# Side-chain changes in a minibinder against a protein-tyrosine-phosphatase

The target was a protein-tyrosine-phosphatase from Xanthomonadaceae.

Target sequence: MTHRLLIVCKGNICRSPMAEAIVRARLLRPGMQVASAGLAAMRGFPIDPKAQAALAAHGYDGSDHIARQATKVLMQQSDLVLAMEQRQVAAVLALCPTLRGRVCMLSHWQDGSDIEDPYGRDQRAFDIAFERIESCIRDWRTKL

Starting binder sequence: NKLERIIEEGKKFLKLAEKDEEVLDKLENYSEDFQKFFFDIMGSTKEELKELKKKDPKYFKRMMEGFKFQIEELDEANQ

The two are predicted to dock like this:
């Protein structure tokens, strides 16, 4: 049973804040914590406006989010780390080898494919990323 | 060098942004390197940022604070 879930992406302004907001709304239980961070974080930035728009359209909210770096300490304190891309899984393991077996793709229970970075693209790219992220998170409901 | 120019222009732009409601239109007065850096970092076009500023000026200010943080981080790393 997962108590501390960390969701990572690159910048922590698009994909991982959307995932965090969805998990917090749908999957949180007493004693469980969810957070997000970036492997090359846009520290100090709020969630991307187009990511927030995608969340809001479906009843979620990420407006309090501030991007932060995925540090070794934060990752080591986590029971499970979920990433958007296979190269991000590899980067987490390179930084924290002790996380072996506790890091995987958000898409693990589907096809295990990368969730593309919508950053710098139009609203449709964000909506597609949102839909994929929400779909993946539904499959995590019975695994956390 | 290119990094130092971006930092210097970023500081100037941020000062102007504190008091000029039309600061986004003034970006054309900055180097092409700074303009590219600014829009890449903001993840938005000029038109999108102008719309954001009109529609949600508080959110736009938070975005500008994020940009300020990034300039300050570059400045510290460059020293």
């Amino acid at each position: 049973m997962t108590h501390r879930l960390l969701i990572v992406c690159k910048g922590n302004i698009c994909r991982s804040p959307m995932a965090e907001a969805i998990v917090r709304a749908r999957l949180l239980r007493p004693g469980m914590q969810v957070a997000s961070a970036g492997l090359a974080a846009m520290r100090g930035f709020p969630i991307d406006p187009k990511a927030q728009a995608a969340l809001a359209a479906h009843g979620y909210d990420g407006s309090d989010h501030i991007a932060r770096q995925a540090t070794k300490v934060l990752m080591q304190q986590s029971d499970l780390v979920l990433a958007m891309e296979q190269r991000q899984v590899a980067a987490v393991l390179a930084l924290c080898p002790t996380l072996r077996g506790r890091v995987c793709m958000l898409s693990h229970w589907q096809d295990g494919s990368d969730i593309e970075d919508p950053y710098g693209r139009d609203q449709r790219a964000f909506d597609i990323a949102f839909e994929r992220i929400e779909s993946c998170i539904r499959d995590w409901r019975t695994k956390l | 060098n290119k990094l130092e120019r971006i930092i210097e222009e970023g500081k100037k732009f941020l000062k102007l942004a504190e008091k000029d409601e039309e600061v986004l239109d003034k970006l054309e007065n900055y180097s092409e390197d700074f303009q590219k850096f600014f829009f890449d970092i903001m993840g938005s076009t000029k038109e999108e940022l102008k719309e954001l500023k009109k529609k949600d000026p508080k959110y736009f200010k938070r975005m500008m604070e994020g940009f300020k943080f990034q300039i300050e981080e570059l400045d510290e790393a460059n020293q």

All structures and binding outcomes described here were predicted by computation, and none was measured.

(1) The first variant combined Asp40Asn and Glu48Asp. Binder Asp40 had made a backbone hydrogen bond to target Tyr119, and binder Glu48 a salt bridge with target Lys50. The variant was predicted to fall far below the running best, here the starting design. It could not be placed reliably on the target. The shorter aspartate may have reached Lys50 less easily, although neither change was tested alone.

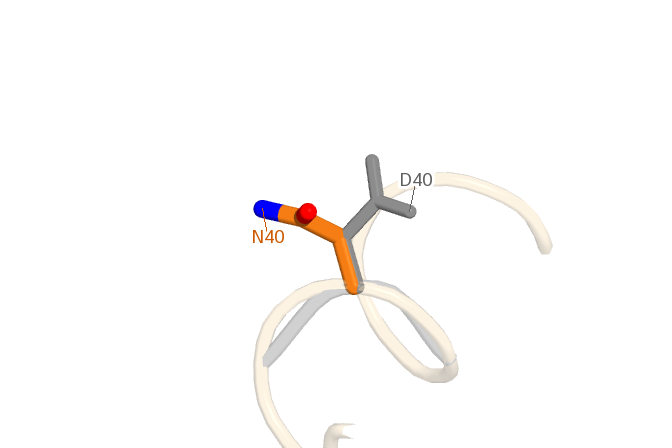
Asp40Asn overlaid on the earlier design's pose, with the old side chain gray and the new one orange; target residues, otherwise blue, are too distant to appear. Here and below, any dashes link polar atoms that lie close in one sampled model; the discussion ignores those that don't recur across predictions.

(2) Tyr59Ile, Met63Leu and Phe69Gln altered the binder's fifth helix. Tyr59 had touched target Pro46, Pro49 and Gln52 and hydrogen-bonded to the Ile47 backbone; Met63 had touched target Phe45 and both prolines, and Phe69 target Arg43. The changes were expected to lower affinity sharply. No dependable binding mode emerged, perhaps because the replacements fitted this largely nonpolar surface less well.

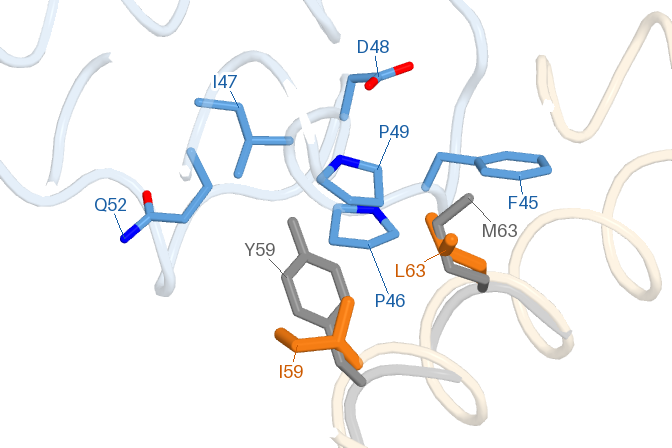
Tyr59Ile and Met63Leu overlaid on the earlier pose, near target Phe45, Pro46 and Pro49.

(3) Tyr59Leu replaced the same tyrosine, while Arg62Lys replaced a residue that had touched target Pro46 and hydrogen-bonded to the Ser63 and His65 backbones. Against the running best, the computed outcome was a large gain, and both changes were carried forward. Leu59 kept the tyrosine's packing partners without its hydrogen bond. Lys62 retained target Pro46 and Ser63 and added a salt bridge to target Asp64, while binder Ile41 lost target Met42. The new charge pair plausibly helped, but the two contributions could not be separated.

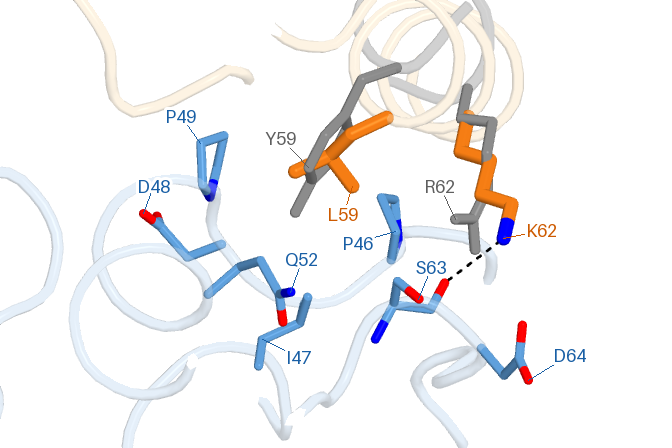
Tyr59Leu and Arg62Lys near target Pro46, Pro49, Gln52, Ser63 and Asp64.

(4) Glu48Ala, Lys62Thr and Phe69Leu replaced the salt-bridge partners of target Lys50 and Asp64 and a ring lying against target Arg43 and Gly44. In the prediction, this binder greatly underperformed the running best. Ala48 made no lasting contact, Thr62 kept only target Pro46, Leu69 kept only target Arg43, and binder Leu59 lost target Gln52. Removing two salt bridges probably contributed.

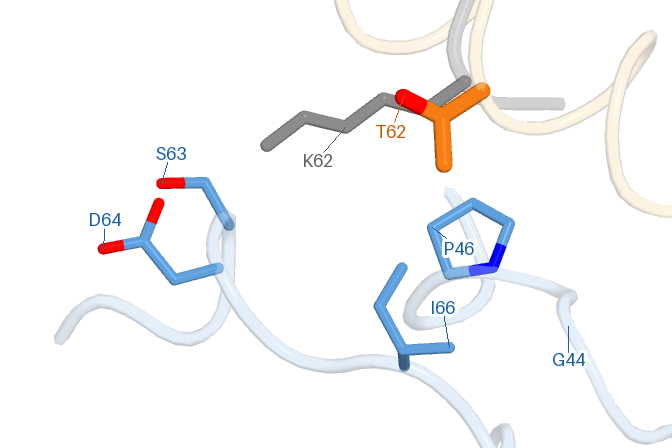
Lys62Thr near target Pro46, Ser63 and Asp64.

(5) Leu52Asn, Phe67Ile and Glu73Ser changed residues that had, respectively, rested against target Pro49, grazed Phe45 and formed a salt bridge with Arg43. They were expected to weaken binding greatly. The pose was uncertain, but losing both a nonpolar contact and a complementary charge was a plausible cause.

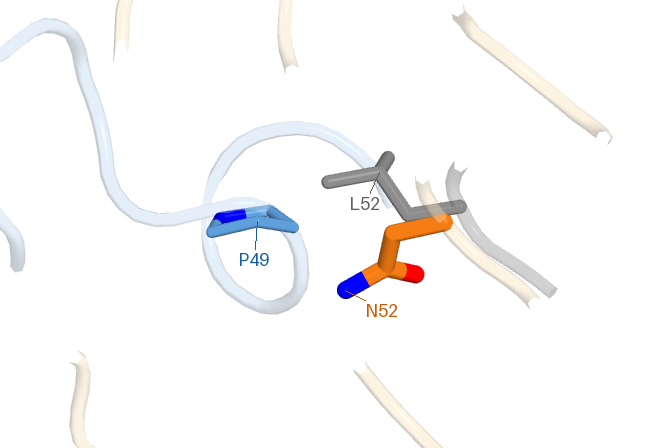
Leu52Asn beside target Pro49.

(6) Asp40Asn, Leu59Tyr and Met63Leu involved a backbone partner of target Tyr119 and two residues covering target Pro46 and Pro49. The modelled result was a heavy loss relative to the running best, with no reliable placement. Tyrosine had been accommodated in the starting design, so its return alone need not explain this.

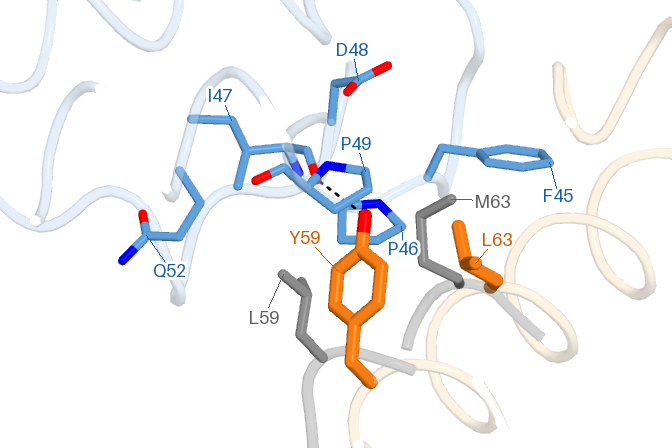
Leu59Tyr and Met63Leu near target Phe45, Pro46, Pro49 and Gln52.

(7) Glu48Ile, Leu52Phe and Phe69Met replaced the partners of target Lys50, of Pro49, and of Arg43 and Gly44. The binder bearing them was predicted to trail the running best by a wide margin. Its contacts could not be assigned. Isoleucine cannot form a salt bridge, and phenylalanine may have crowded Pro49.

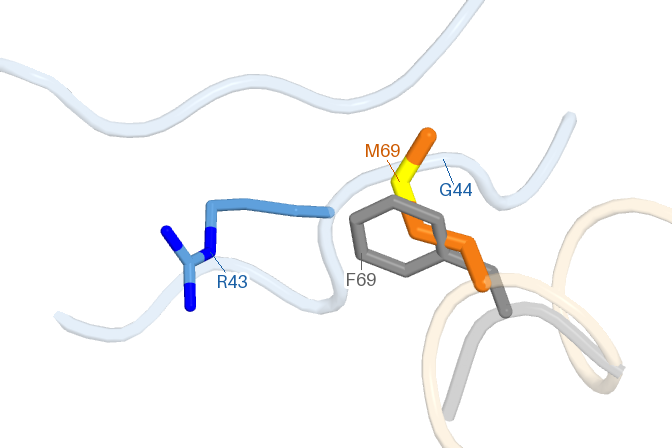
Phe69Met beside target Arg43 and Gly44.

(8) Gln70Glu changed a residue that had hydrogen-bonded to the backbone of target Arg43 and leaned against Phe45. This single change was expected to reduce affinity severely, and it left no trustworthy pose. Glutamate has nearly the shape of glutamine but is charged and lacks its amide donor, suggesting that the site needed a hydrogen bond donated to a backbone carbonyl.

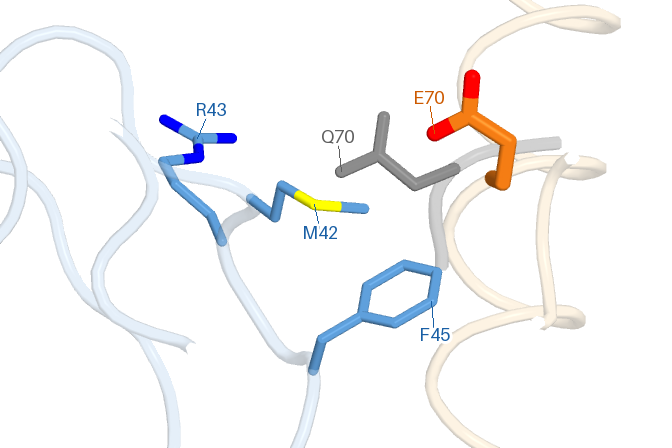
Gln70Glu near target Met42, Arg43 and Phe45.

(9) Val23Phe, Gly43Pro and Phe69Tyr came together. In the binder, Val23 had lacked stable target contacts, Gly43 had only brushed target Lys50, Tyr119 and Gly120, and Phe69 had touched target Arg43 and Gly44. The predicted outcome was a gain over the running best, and all three were kept. Phe23 made no regular contact and Tyr69 kept the same partners, whereas Pro43 packed against target Ile13, Met42, Phe45 and Tyr119. Proline may have filled a hydrophobic patch and stiffened its loop, though its effect was not isolated.

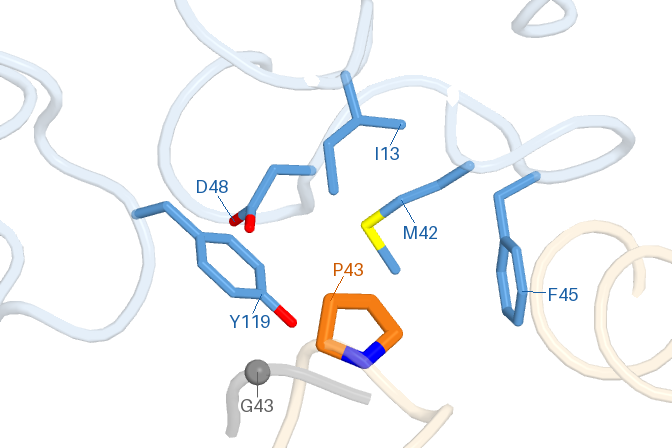
Gly43Pro near target Ile13, Met42, Phe45 and Tyr119.

(10) Phe39Leu altered a residue of the binder's third helix with no persistent target contact. This binder outperformed the running best in the prediction and replaced it. Leu39 likewise made no lasting contact, and binder Pro43 lost target Tyr119. The contacts did not explain the improvement.

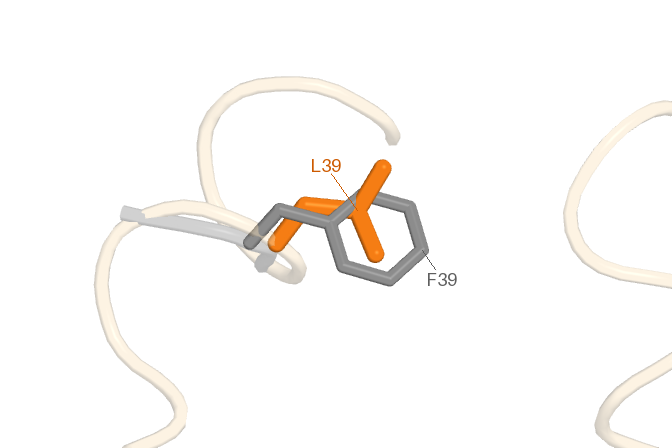
Phe39Leu, with no target residue near enough to be shown.

(11) Glu48Gln and Phe67Trp changed the partner of target Lys50 and a ring that had grazed target Phe45. The pair was expected to lower affinity substantially. Gln48 lost the salt bridge, while Trp67 settled against Phe45. Binder Pro43 lost target Ile13, Met42 and Phe45, as binder Ile41 gained target Phe45 and Tyr119 and binder Met42 gained target Ile13. Either the missing charge or this rearrangement could have been responsible.

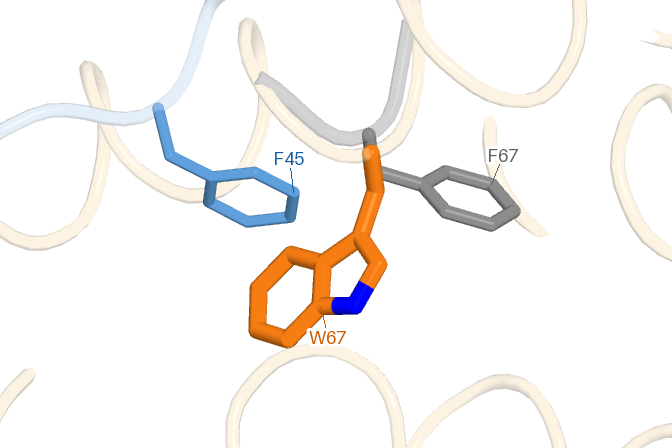
Phe67Trp beside target Phe45.

(12) Pro43Gly, Leu59Phe and Gln70Phe replaced residues contacting the target's patch around Ile13, its two prolines and its Arg43 backbone, respectively. Compared with the running best, the computed outcome was a large loss. No convincing pose remained, possibly because the packing of Pro43 and the hydrogen bond of Gln70 were removed together.

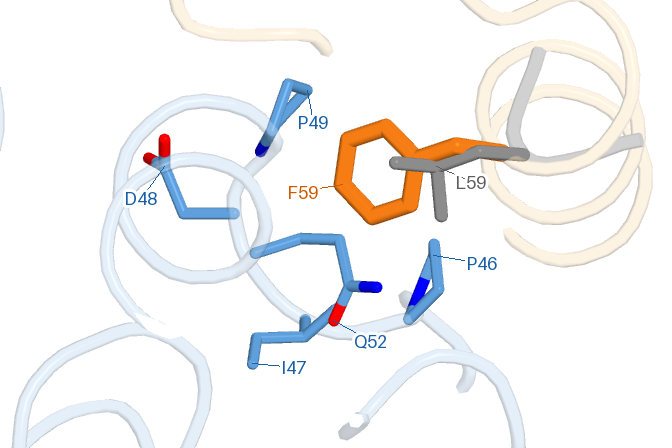
Leu59Phe overlaid on the earlier pose, near target Pro46, Pro49 and Gln52.

(13) Glu48Lys and Tyr69Met changed the acid paired with target Lys50 and the ring against target Arg43 and Gly44. This binder was predicted to perform far worse than the running best. Its placement was unresolved, but repulsion between the two lysines was a reasonable suspect.

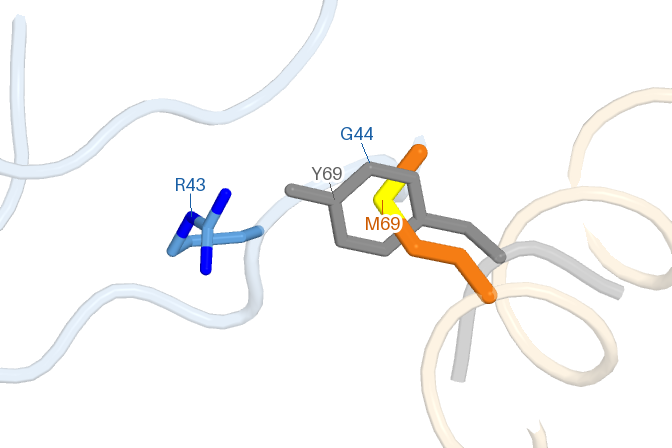
Tyr69Met beside target Arg43 and Gly44.

(14) Pro43Ala and Leu59Met altered one residue touching target Ile13, Met42 and Phe45 and another touching target Pro46, Pro49 and Gln52. Affinity was expected to drop steeply. Met59 kept the leucine's partners, but Ala43 touched only target Tyr119. Binder Ile41 and Met63 gained target Phase45 contacts, while binder Lys62 lost its bridge to target Asp64. The added packing apparently did not offset the losses.

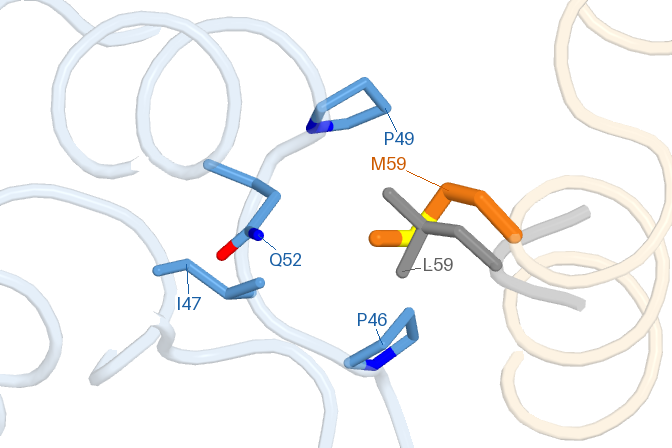
Leu59Met near target Pro46, Pro49 and Gln52.

(15) Leu59Glu, Phe67Asn and Glu73Asp replaced residues that had covered the target's prolines, brushed its Phe45 and paired with its Arg43. The predicted result was a major loss against the running best, without a well-defined pose. Placing a charge on the prolines and shortening the acid facing Arg43 may both have been costly.

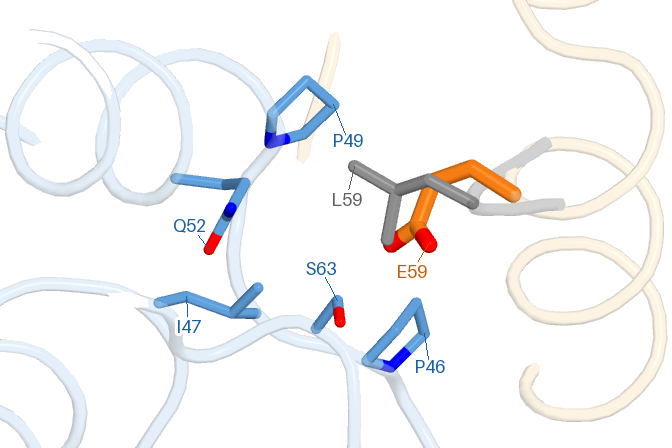
Leu59Glu near target Pro46, Pro49 and Gln52.

(16) Leu52Met, Leu59Arg and Met63Lys changed three residues gathered around target Pro49, the latter two also touching Pro46. The modelled binder fell far short of the running best and could not be positioned with confidence. Two charged side chains probably suited this nonpolar surface poorly, since burying a charge means stripping away its water.

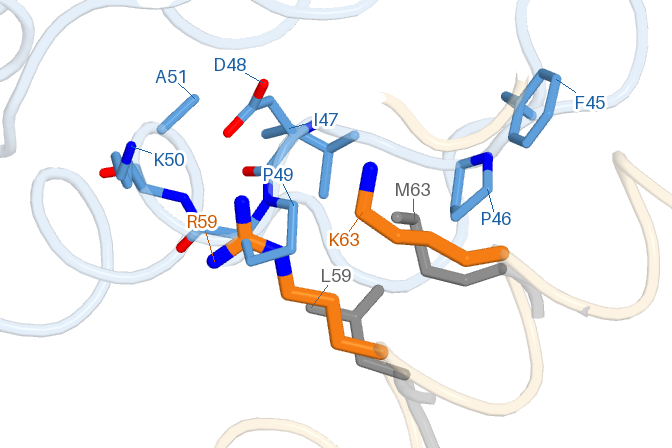
Leu59Arg and Met63Lys overlaid on the earlier pose, near target Pro46, Pro49 and Lys50.

(17) Pro43Ala, Glu65Leu and Gln70Gly replaced residues that had, respectively, packed against the target's Ile13 patch, grazed its Gly44 and bonded to its Arg43 backbone. They were expected to cost a great deal of affinity. No reliable contacts could be identified, though losing the proline ring and the glutamine amide offered a likely explanation.

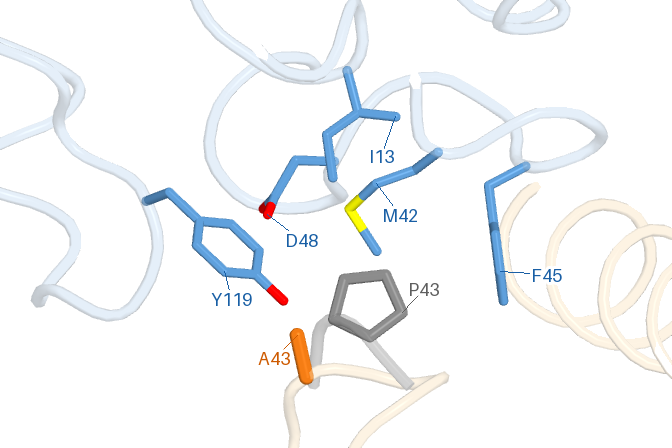
Pro43Ala overlaid on the earlier pose, near target Ile13, Met42, Phe45 and Tyr119.

The best design overall was variant 10, carrying Val23Phe, Phe39Leu, Gly43Pro, Tyr59Leu, Arg62Lys and Phe69Tyr. It was predicted to bind far better than the starting design, and its interface was modelled with confidence.

Final binder sequence: NKLERIIEEGKKFLKLAEKDEEFLDKLENYSEDFQKFFLDIMPSTKEELKELKKKDPKLFKKMMEGFKYQIEELDEANQ

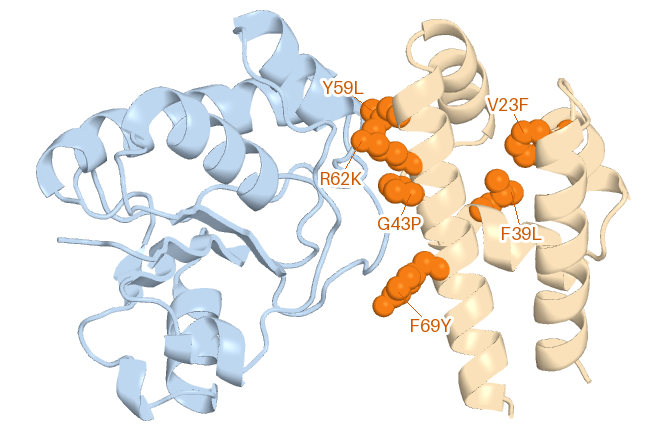
The final complex, with the target pale blue, the binder pale orange and side chains that differ from the start as orange spheres.

The predictions favored a nonpolar centre, with binder Pro43 against target Ile13, Met42 and Phe45, binder Met42 also against Phe45, and binder Leu52, Leu59 and Met63 over the surface formed by target Pro46 and Pro49. Around it, they favored three salt bridges: binder Glu48 to target Lys50, Lys62 to target Asp64 and Glu73 to target Arg43. That arginine was also served by an aromatic ring at binder position 69 and, through its backbone, by the neutral amide of binder Gln70.

The clearest thing to avoid was an acid at binder position 70. The predictions also disfavored variants that replaced Glu48, Glu73 or Pro43, removed the ring at position 69, or put charges at positions 59 and 63, although those lessons rested on combined changes.